# Nanobody edits against a Paenibacillus carrier domain-containing protein

The target is a carrier domain-containing protein from Paenibacillus.

Target sequence: MNQTAMEAVIIEHVKQILPQQIEIEPTTKLLETGIDSMSFIRLVVLLEEAFNIVIEDEEILLENFTSVETIRNLIQKCLDSKQ

Starting nanobody, numbered sequentially along the chain: EVQLVESGGGLVQPGRSLTLSCAASGFTVSGNATGWYRQAPGKQRELVAAIYGSKTLYADSVKGRFTISRDNAKNSIYLQMNSLRPEDTALYYCAAEIMAEDKRYWGQGTQVTVSS

Computed backbone of the complex, before any changes:
């Protein structure tokens, strides 16, 4: 899956946990959108299911979830490790 | 009615351990995101740990020292706090985010004081 397709899927799931409908760009700082730390754990579970990956506990860091781009990088890392 | 009741707080010496408990009613902990927040005097309330499904999340300041767990049969969550430090002193709140609702539910809090 290319970067643009991955980002589109990630954005879809981020929108599921947002308290309101807003436009999300790959560089949008997610903490500024009203998403808080508890909502991120829900997002982790949604992303694991969507990409059929396991995000290890040591990777569940707020710095890895700052934007759609950083989430894409994390997901790519998980996919690369899966092989 | 959704309720969260914390217990287990107290005064402890630095380096010691303490276990907090939160009994939930009005919803199931297994189906919802739950966790612990804390608020020190004059500070913003901050996340300490959260659990949802099989995943946990910890604040950097407590990672490796605190462990969140869940007992579905007792509909409860727990926070095991090891190697306590004075900076862990705070009012600790149990919280739940119930699916498809607009707000988070909070307990009344349990005080943890770490002092010599």
């Amino acid at each position: 899956m290319n970067q643009t397709a991955m980002e589109a899927v990630i954005i879809e799931h981020v929108k599921q946990i947002l308290p309101q409908q807003i436009e999300i760009e790959p560089t949008t700082k997610l903490l500024e959108t009203g998403i808080d730390s508890m909502s991120f754990i829900r997002l982790v579970v949604l992303l694991e299911e969507a990409f059929n990956i396991v995000i290890e506990d040591e990777e569940i860091l707020l710095e890895n979830f700052t934007s759609v781009e950083t989430i894409r990088n994390l997901i790519q890392k998980c996919l690369d490790s899966k092989q | 009615e959704v309720q969260l009741v914390e217990s287990g707080g107290g005064l402890v010496q630095p380096g010691r351990s303490l276990t907090l408990s939160c009994a939930a009613s009005g919803f199931t902990v297994s189906g919802n995101a739950t966790g612990w927040y804390r608020q020190a005097p004059g500070k913003q309330r901050e996340l300490v740990a959260a659990i949802y499904g099989s995943k946990t999340l910890y604040a950097d300041s407590v990672k490796g020292r605190f462990t969140i767990s869940r007992d579905n049969a007792k509909n409860s969550i727990y926070l095991q706090m090891n190697s306590l430090r004075p900076e862990d002193t705070a009012l600790y709140y149990c919280a739940a985010e119930i699916m498809a609702e607009d707000k988070r539910y909070w307990g009344q809090g349990t005080q943890v004081t770490v002092s010599s």

Every structure and every effect on binding described here comes from a computational prediction, not a measurement.

## Step 1: E97M

What happens when methionine replaces the glutamate at position 97 in the binder's CDR3?

Prediction: E97M is predicted to improve binding, and this variant becomes the parent, the design that further edits build on. E97 formed a salt bridge with target R42 and touched M38, but held its negative charge near target D36. Neutral M97 packs against D36 instead.

Elsewhere, binder Y37 gains hydrogen bonds to target D36 and the M38 backbone, and binder L47 meets target L62, while binder K55 and L57 leave target V45 and S37, respectively. The benefit may come from this wider shift as well as from relieved repulsion.

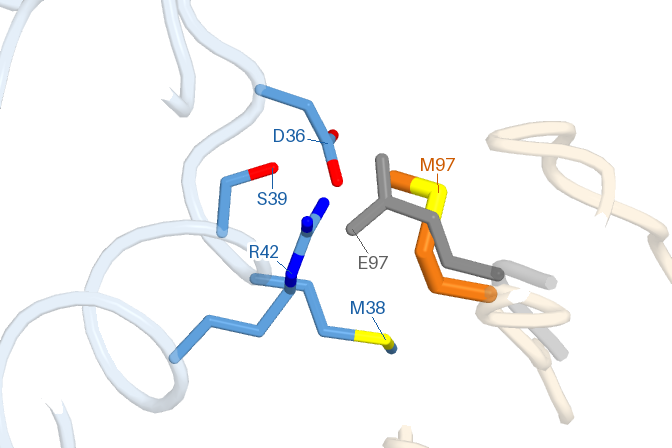
E97M is shown with the old side chain gray, the new one orange and target D36, M38, S39 and R42 blue. Throughout, dashed lines are the polar contacts of just the one model drawn; only those that persist from model to model count as bonds in the text.

## Step 2: L57E

How does a glutamate fare in place of the CDR2 leucine at 57?

Prediction: L57E is predicted to impair binding severely. In the parent, L57 lies against target I41, I60, L61 and L62. The variant cannot be placed reliably, probably because burying a charge among these hydrophobic side chains is costly.

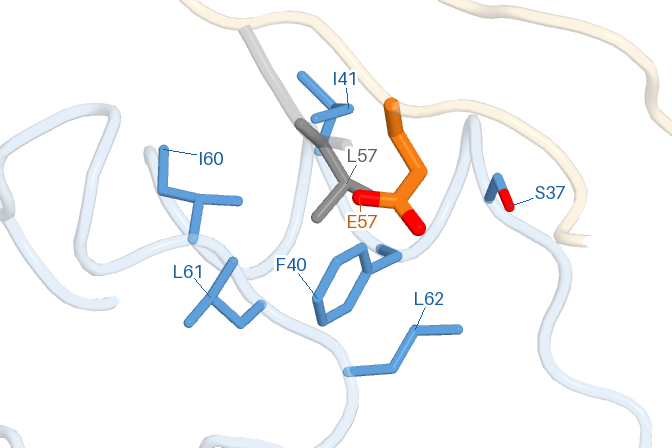
L57E appears beside target F40, I41, I60, L61 and L62.

## Step 3: L57S/Y58L

Suppose position 57 becomes serine and its CDR2 neighbour becomes leucine: what follows?

Prediction: The pair is expected to impair binding greatly, so the parent stays. No dependable complex emerges. Small, polar serine would cover little of the hydrophobic patch under L57, whereas Y58 only grazed target I60, L61 and L62. That casts suspicion on L57S without isolating it.

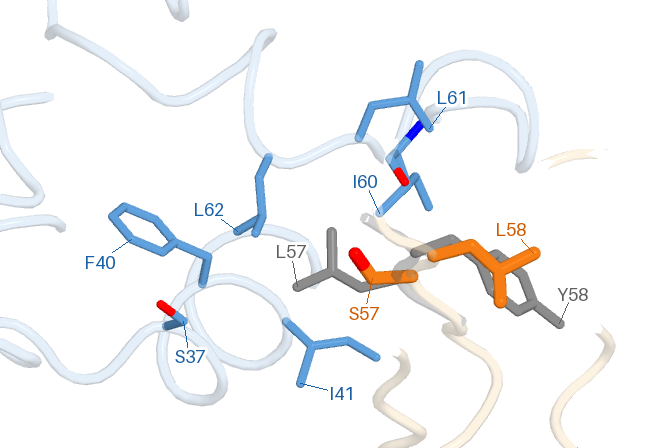
L57S/Y58L is laid onto the parent's pose near target I41, I60, L61 and L62.

## Step 4: D102L

What does trading an aspartate for leucine do in CDR3?

Prediction: D102L impairs predicted binding and is dropped. D102 only brushed target R42, and the variant's placement is uncertain, so the contacts do not explain the loss.

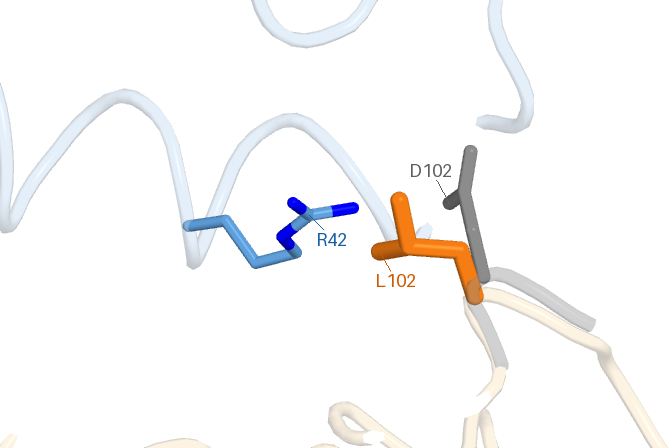
D102L is overlaid on the parent's pose beside target R42.

## Step 5: G53L

What if the CDR2 glycine at 53 acquires a leucine side chain?

Prediction: Binding is predicted to improve, and G53L joins the parent. Glycine had no consistent contact, whereas leucine reaches V45 on a target helix, plausibly burying more hydrophobic surface.

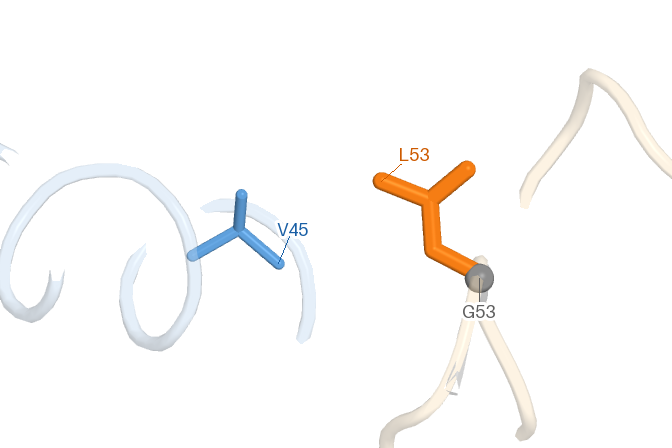
G53L is shown with target V45.

## Step 6: Y52T/L57I

How does CDR2 respond to threonine at 52 together with isoleucine at 57?

Prediction: Together they are predicted to impair binding sharply, and neither is kept. Y52 rested on target I41, R42 and V45, and L57 on target F40, I41, I60, L61 and L62. The variant finds no convincing pose. Threonine's shorter reach, isoleucine's different branching or both could be responsible.

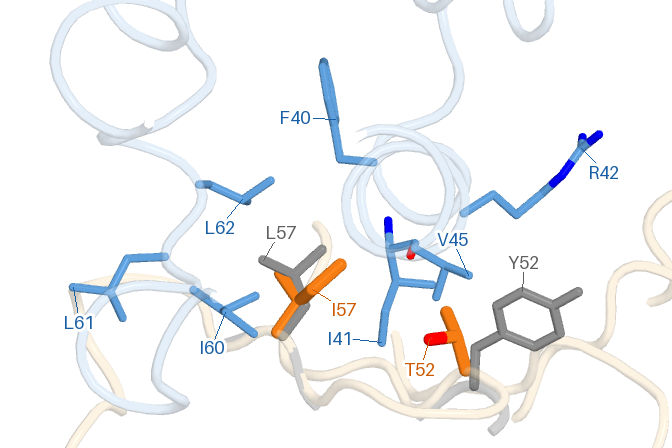
Y52T/L57I is superimposed on the parent's pose near target F40, I41, R42, V45 and L62.

## Step 7: A33P/Y58M

What comes of proline at 33 in CDR1, combined with methionine at 58 in CDR2?

Prediction: This combination is predicted to improve binding, and both edits carry forward. A33 touched only target M38 in the parent, while P33 also meets R42. M58 keeps the backbone-to-backbone hydrogen bond with target L62 and adds one with I60, although binder K63 loses its bond to the backbone of target D57. Extra packing or better backbone pairing may explain the gain, but neither edit is tested alone.

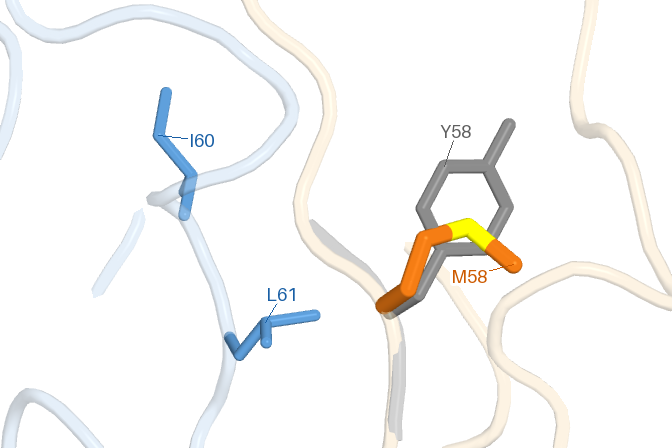
Y58M is drawn next to target I60 and L61.

## Step 8: M97E

With these edits in place, what does returning to glutamate at 97 do?

Prediction: M97E leaves predicted binding about the same, and the parent keeps M97. Packing against target D36 gives way to a hydrogen bond with S39 and a salt bridge with R42, while binder A50 picks up target M38. Unlike in the starting design, glutamate shows no close approach to target D36, which suggests that its cost depends on the surrounding interface.

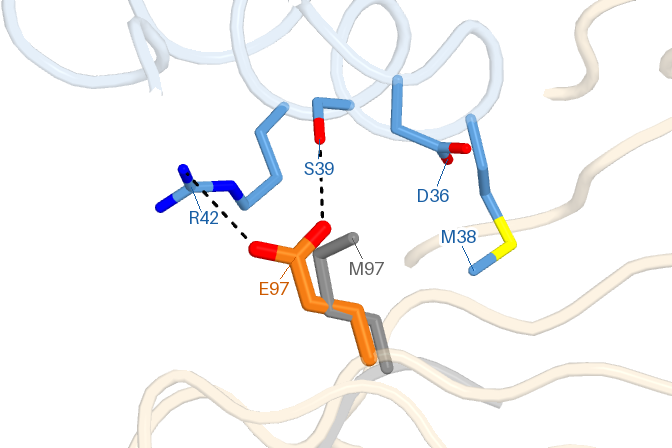
M97E sits among target D36, M38, S39 and R42.

## Step 9: A50I/K55N

Which way does binding move with isoleucine at 50 and asparagine at 55, both in CDR2?

Prediction: Modelled binding is heavily impaired, and the pair is discarded. A50 lay against target I41. K55 packed along target I41, E48 and I60, forming a salt bridge with E48 and a hydrogen bond to the I55 backbone. With no trustworthy pose for the variant, crowding at 50 and lost charge pairing at 55 both remain possible causes.

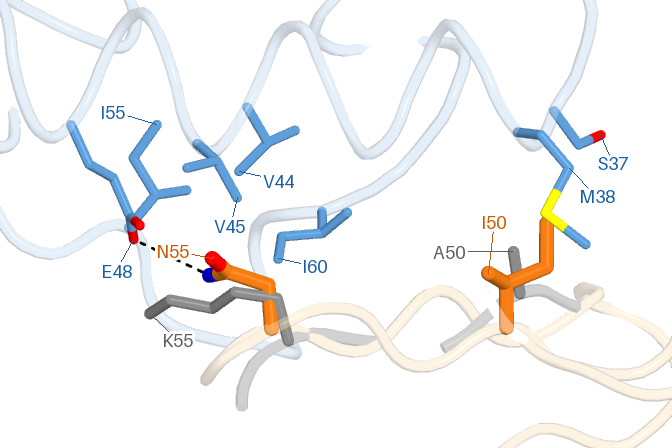
A50I/K55N is pictured with target M38, V44, E48, I55 and I60.

## Step 10: L53V

What is the effect of shortening leucine 53 to valine?

Prediction: L53V is expected to make little difference to binding, and L53 stays. Valine has no steady hold on target V45, so that contact alone seems insufficient to explain leucine's advantage over glycine. Perhaps either side chain helps by making CDR2 less flexible.

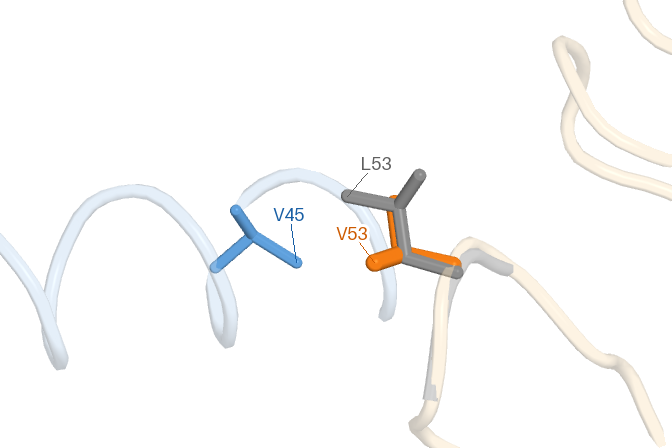
L53V appears alongside target V45.

## Step 11: K55N

What does asparagine at 55 do by itself?

Prediction: K55N alone is predicted to impair binding strongly and is rejected. N55 touches target V44 and I60 and hydrogen-bonds to E48, but lacks lysine's salt bridge and its bond to the target I55 backbone. A short, neutral amide appears to be a poor substitute for a long, charged side chain.

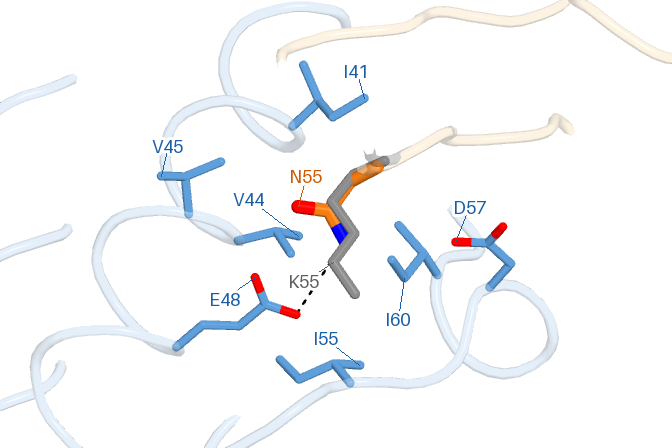
K55N is shown near target V44, E48, I55 and I60.

## Step 12: Y52V/A95Y

What if CDR2 position 52 shrinks to valine while CDR3 position 95 grows to tyrosine?

Prediction: The exchange greatly impairs computed binding, leaving the parent in place. V52 retains target I41 but loses R42 and V45. Where A95 only skimmed target M38, Y95 packs against D36 and M38 and hydrogen-bonds to D36. Binder A50 also gains target M38.

However, binder L57 loses target F40, binder M58 loses its backbone bond with target L62, and binder R104 stops packing against target D36. The losses apparently outweigh the gains, though each edit's share is unknown.

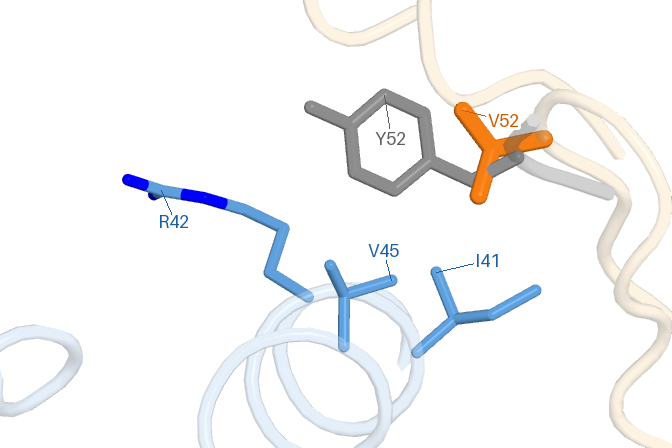
Y52V is drawn with target I41, R42 and V45.

## Step 13: K55M

How does methionine, long like lysine but uncharged, do at 55?

Prediction: Binding is expected to be severely impaired, so K55 remains. M55 lies against target I41, V44, V45 and I60, yet makes neither the E48 salt bridge nor the I55 backbone bond. Hydrophobic packing seems unable to replace those polar links.

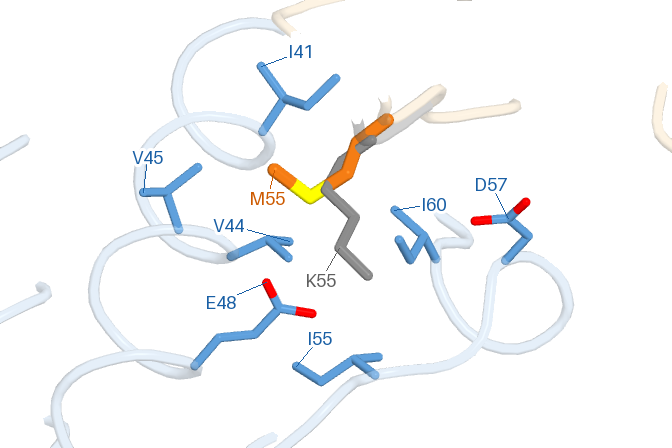
K55M is seen beside target I41, V44, V45, E48 and I60.

## Step 14: K55R

And what about arginine, another positive residue, at 55?

Prediction: K55R is predicted to impair binding, though less than the neutral replacements, and is set aside. R55 keeps the salt bridge with target E48 and touches I41, V44 and V45, but loses I60 and the I55 backbone bond. Charge probably supplies part of what this site needs, with lysine's slimmer tip better suited to the backbone contact.

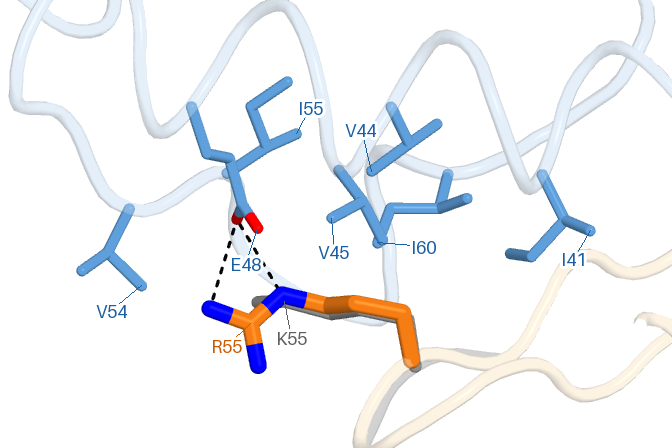
K55R is displayed with target I41, V44, V45, E48 and I55.

## Step 15: R104Q

What happens when the CDR3 arginine at 104 becomes glutamine?

Prediction: Modelled binding is essentially unchanged, and the parent retains R104. A hydrogen bond to target D36 replaces the salt bridge and packing there, suggesting that a neutral polar partner is enough.

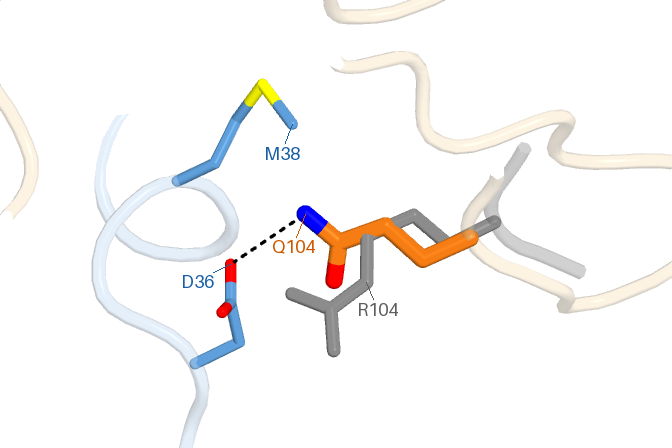
R104Q appears near target D36 and M38.

## Step 16: A50W/M99E

What should we expect from tryptophan at 50 in CDR2 and glutamate at 99 in CDR3?

Prediction: These edits are predicted to impair binding drastically, and both are dropped. A50 sat against target I41 and M99 against target R42, but the variant has no reliable placement. Glutamate could in principle pair with R42, so tryptophan's bulk is the likelier cause, though an unproven one.

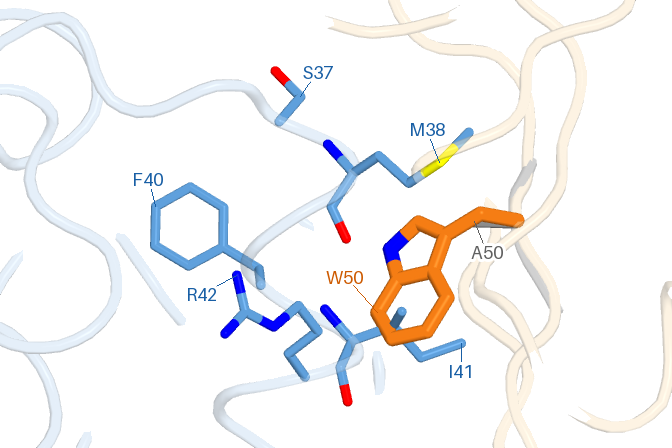
A50W is laid onto the parent's pose by target S37, M38, F40, I41 and R42.

## Step 17: T56E

How does glutamate compare with threonine at CDR2 position 56?

Prediction: T56E is expected to impair binding and is not adopted. Threonine made only glancing contact with target I41, D57 and I60. Glutamate brings a negative charge near D57, and the two probably repel. Binder L57 also loses target F40, while binder K55 gains target V44.

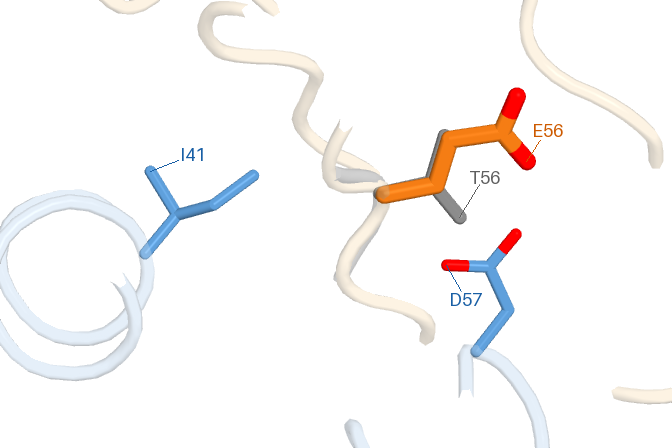
T56E is shown beside target I41 and D57.

## Step 18: Y52E

What follows when glutamate takes the place of tyrosine 52?

Prediction: Y52E strongly impairs predicted binding, and the parent stands. E52 keeps target I41 but loses R42 and V45, forming no salt bridge with that arginine. Binder K55 also stops packing against target E48. This helical surface appears to suit a broad ring better than a negative charge.

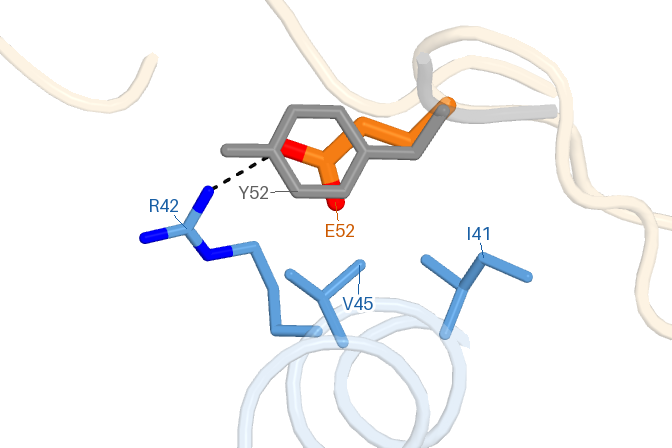
Y52E is pictured with target I41, R42 and V45.

## What this target wants from a binder

The best design carries A33P/G53L/Y58M/E97M and is predicted to bind far better than the start, with moderate confidence in its modelled interface.

Final sequence: EVQLVESGGGLVQPGRSLTLSCAASGFTVSGNPTGWYRQAPGKQRELVAAIYLSKTLMADSVKGRFTISRDNAKNSIYLQMNSLRPEDTALYYCAAMIMAEDKRYWGQGTQVTVSS

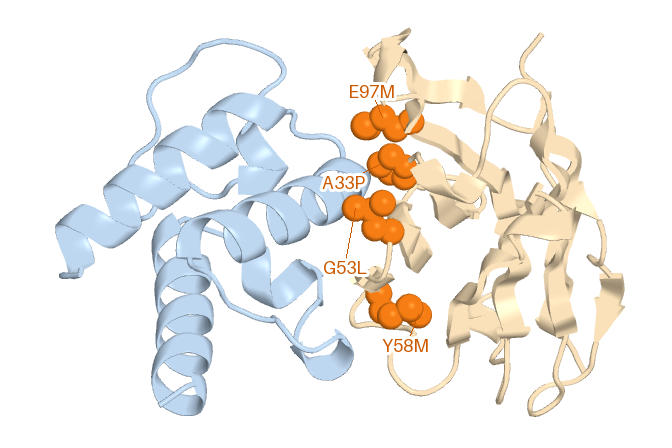
The whole final complex shows the target in pale blue, the binder in pale orange and the side chains that differ from the start as orange spheres.

The predictions favor an interface carried by CDR2. They prefer tyrosine at 52 across target I41, R42 and V45, lysine at 55 reaching both target E48 and the I55 backbone, and leucine at 57 on the hydrophobic patch of target F40, I41, I60, L61 and L62. Beside these, leucine or valine suits position 53, and the binder's backbone at 58 pairs with target I60 and L62. M58 and P33 are supported only as a pair.

Around target D36, the predictions allow more freedom: arginine or glutamine serves at binder position 104, and methionine or glutamate at 97 once the other edits are present. They disfavor glutamate at binder positions 52, 56 and 57, leucine at 102, and every tested replacement of K55, especially the neutral ones. Larger residues at 50 also look risky, though that evidence comes only from combined edits.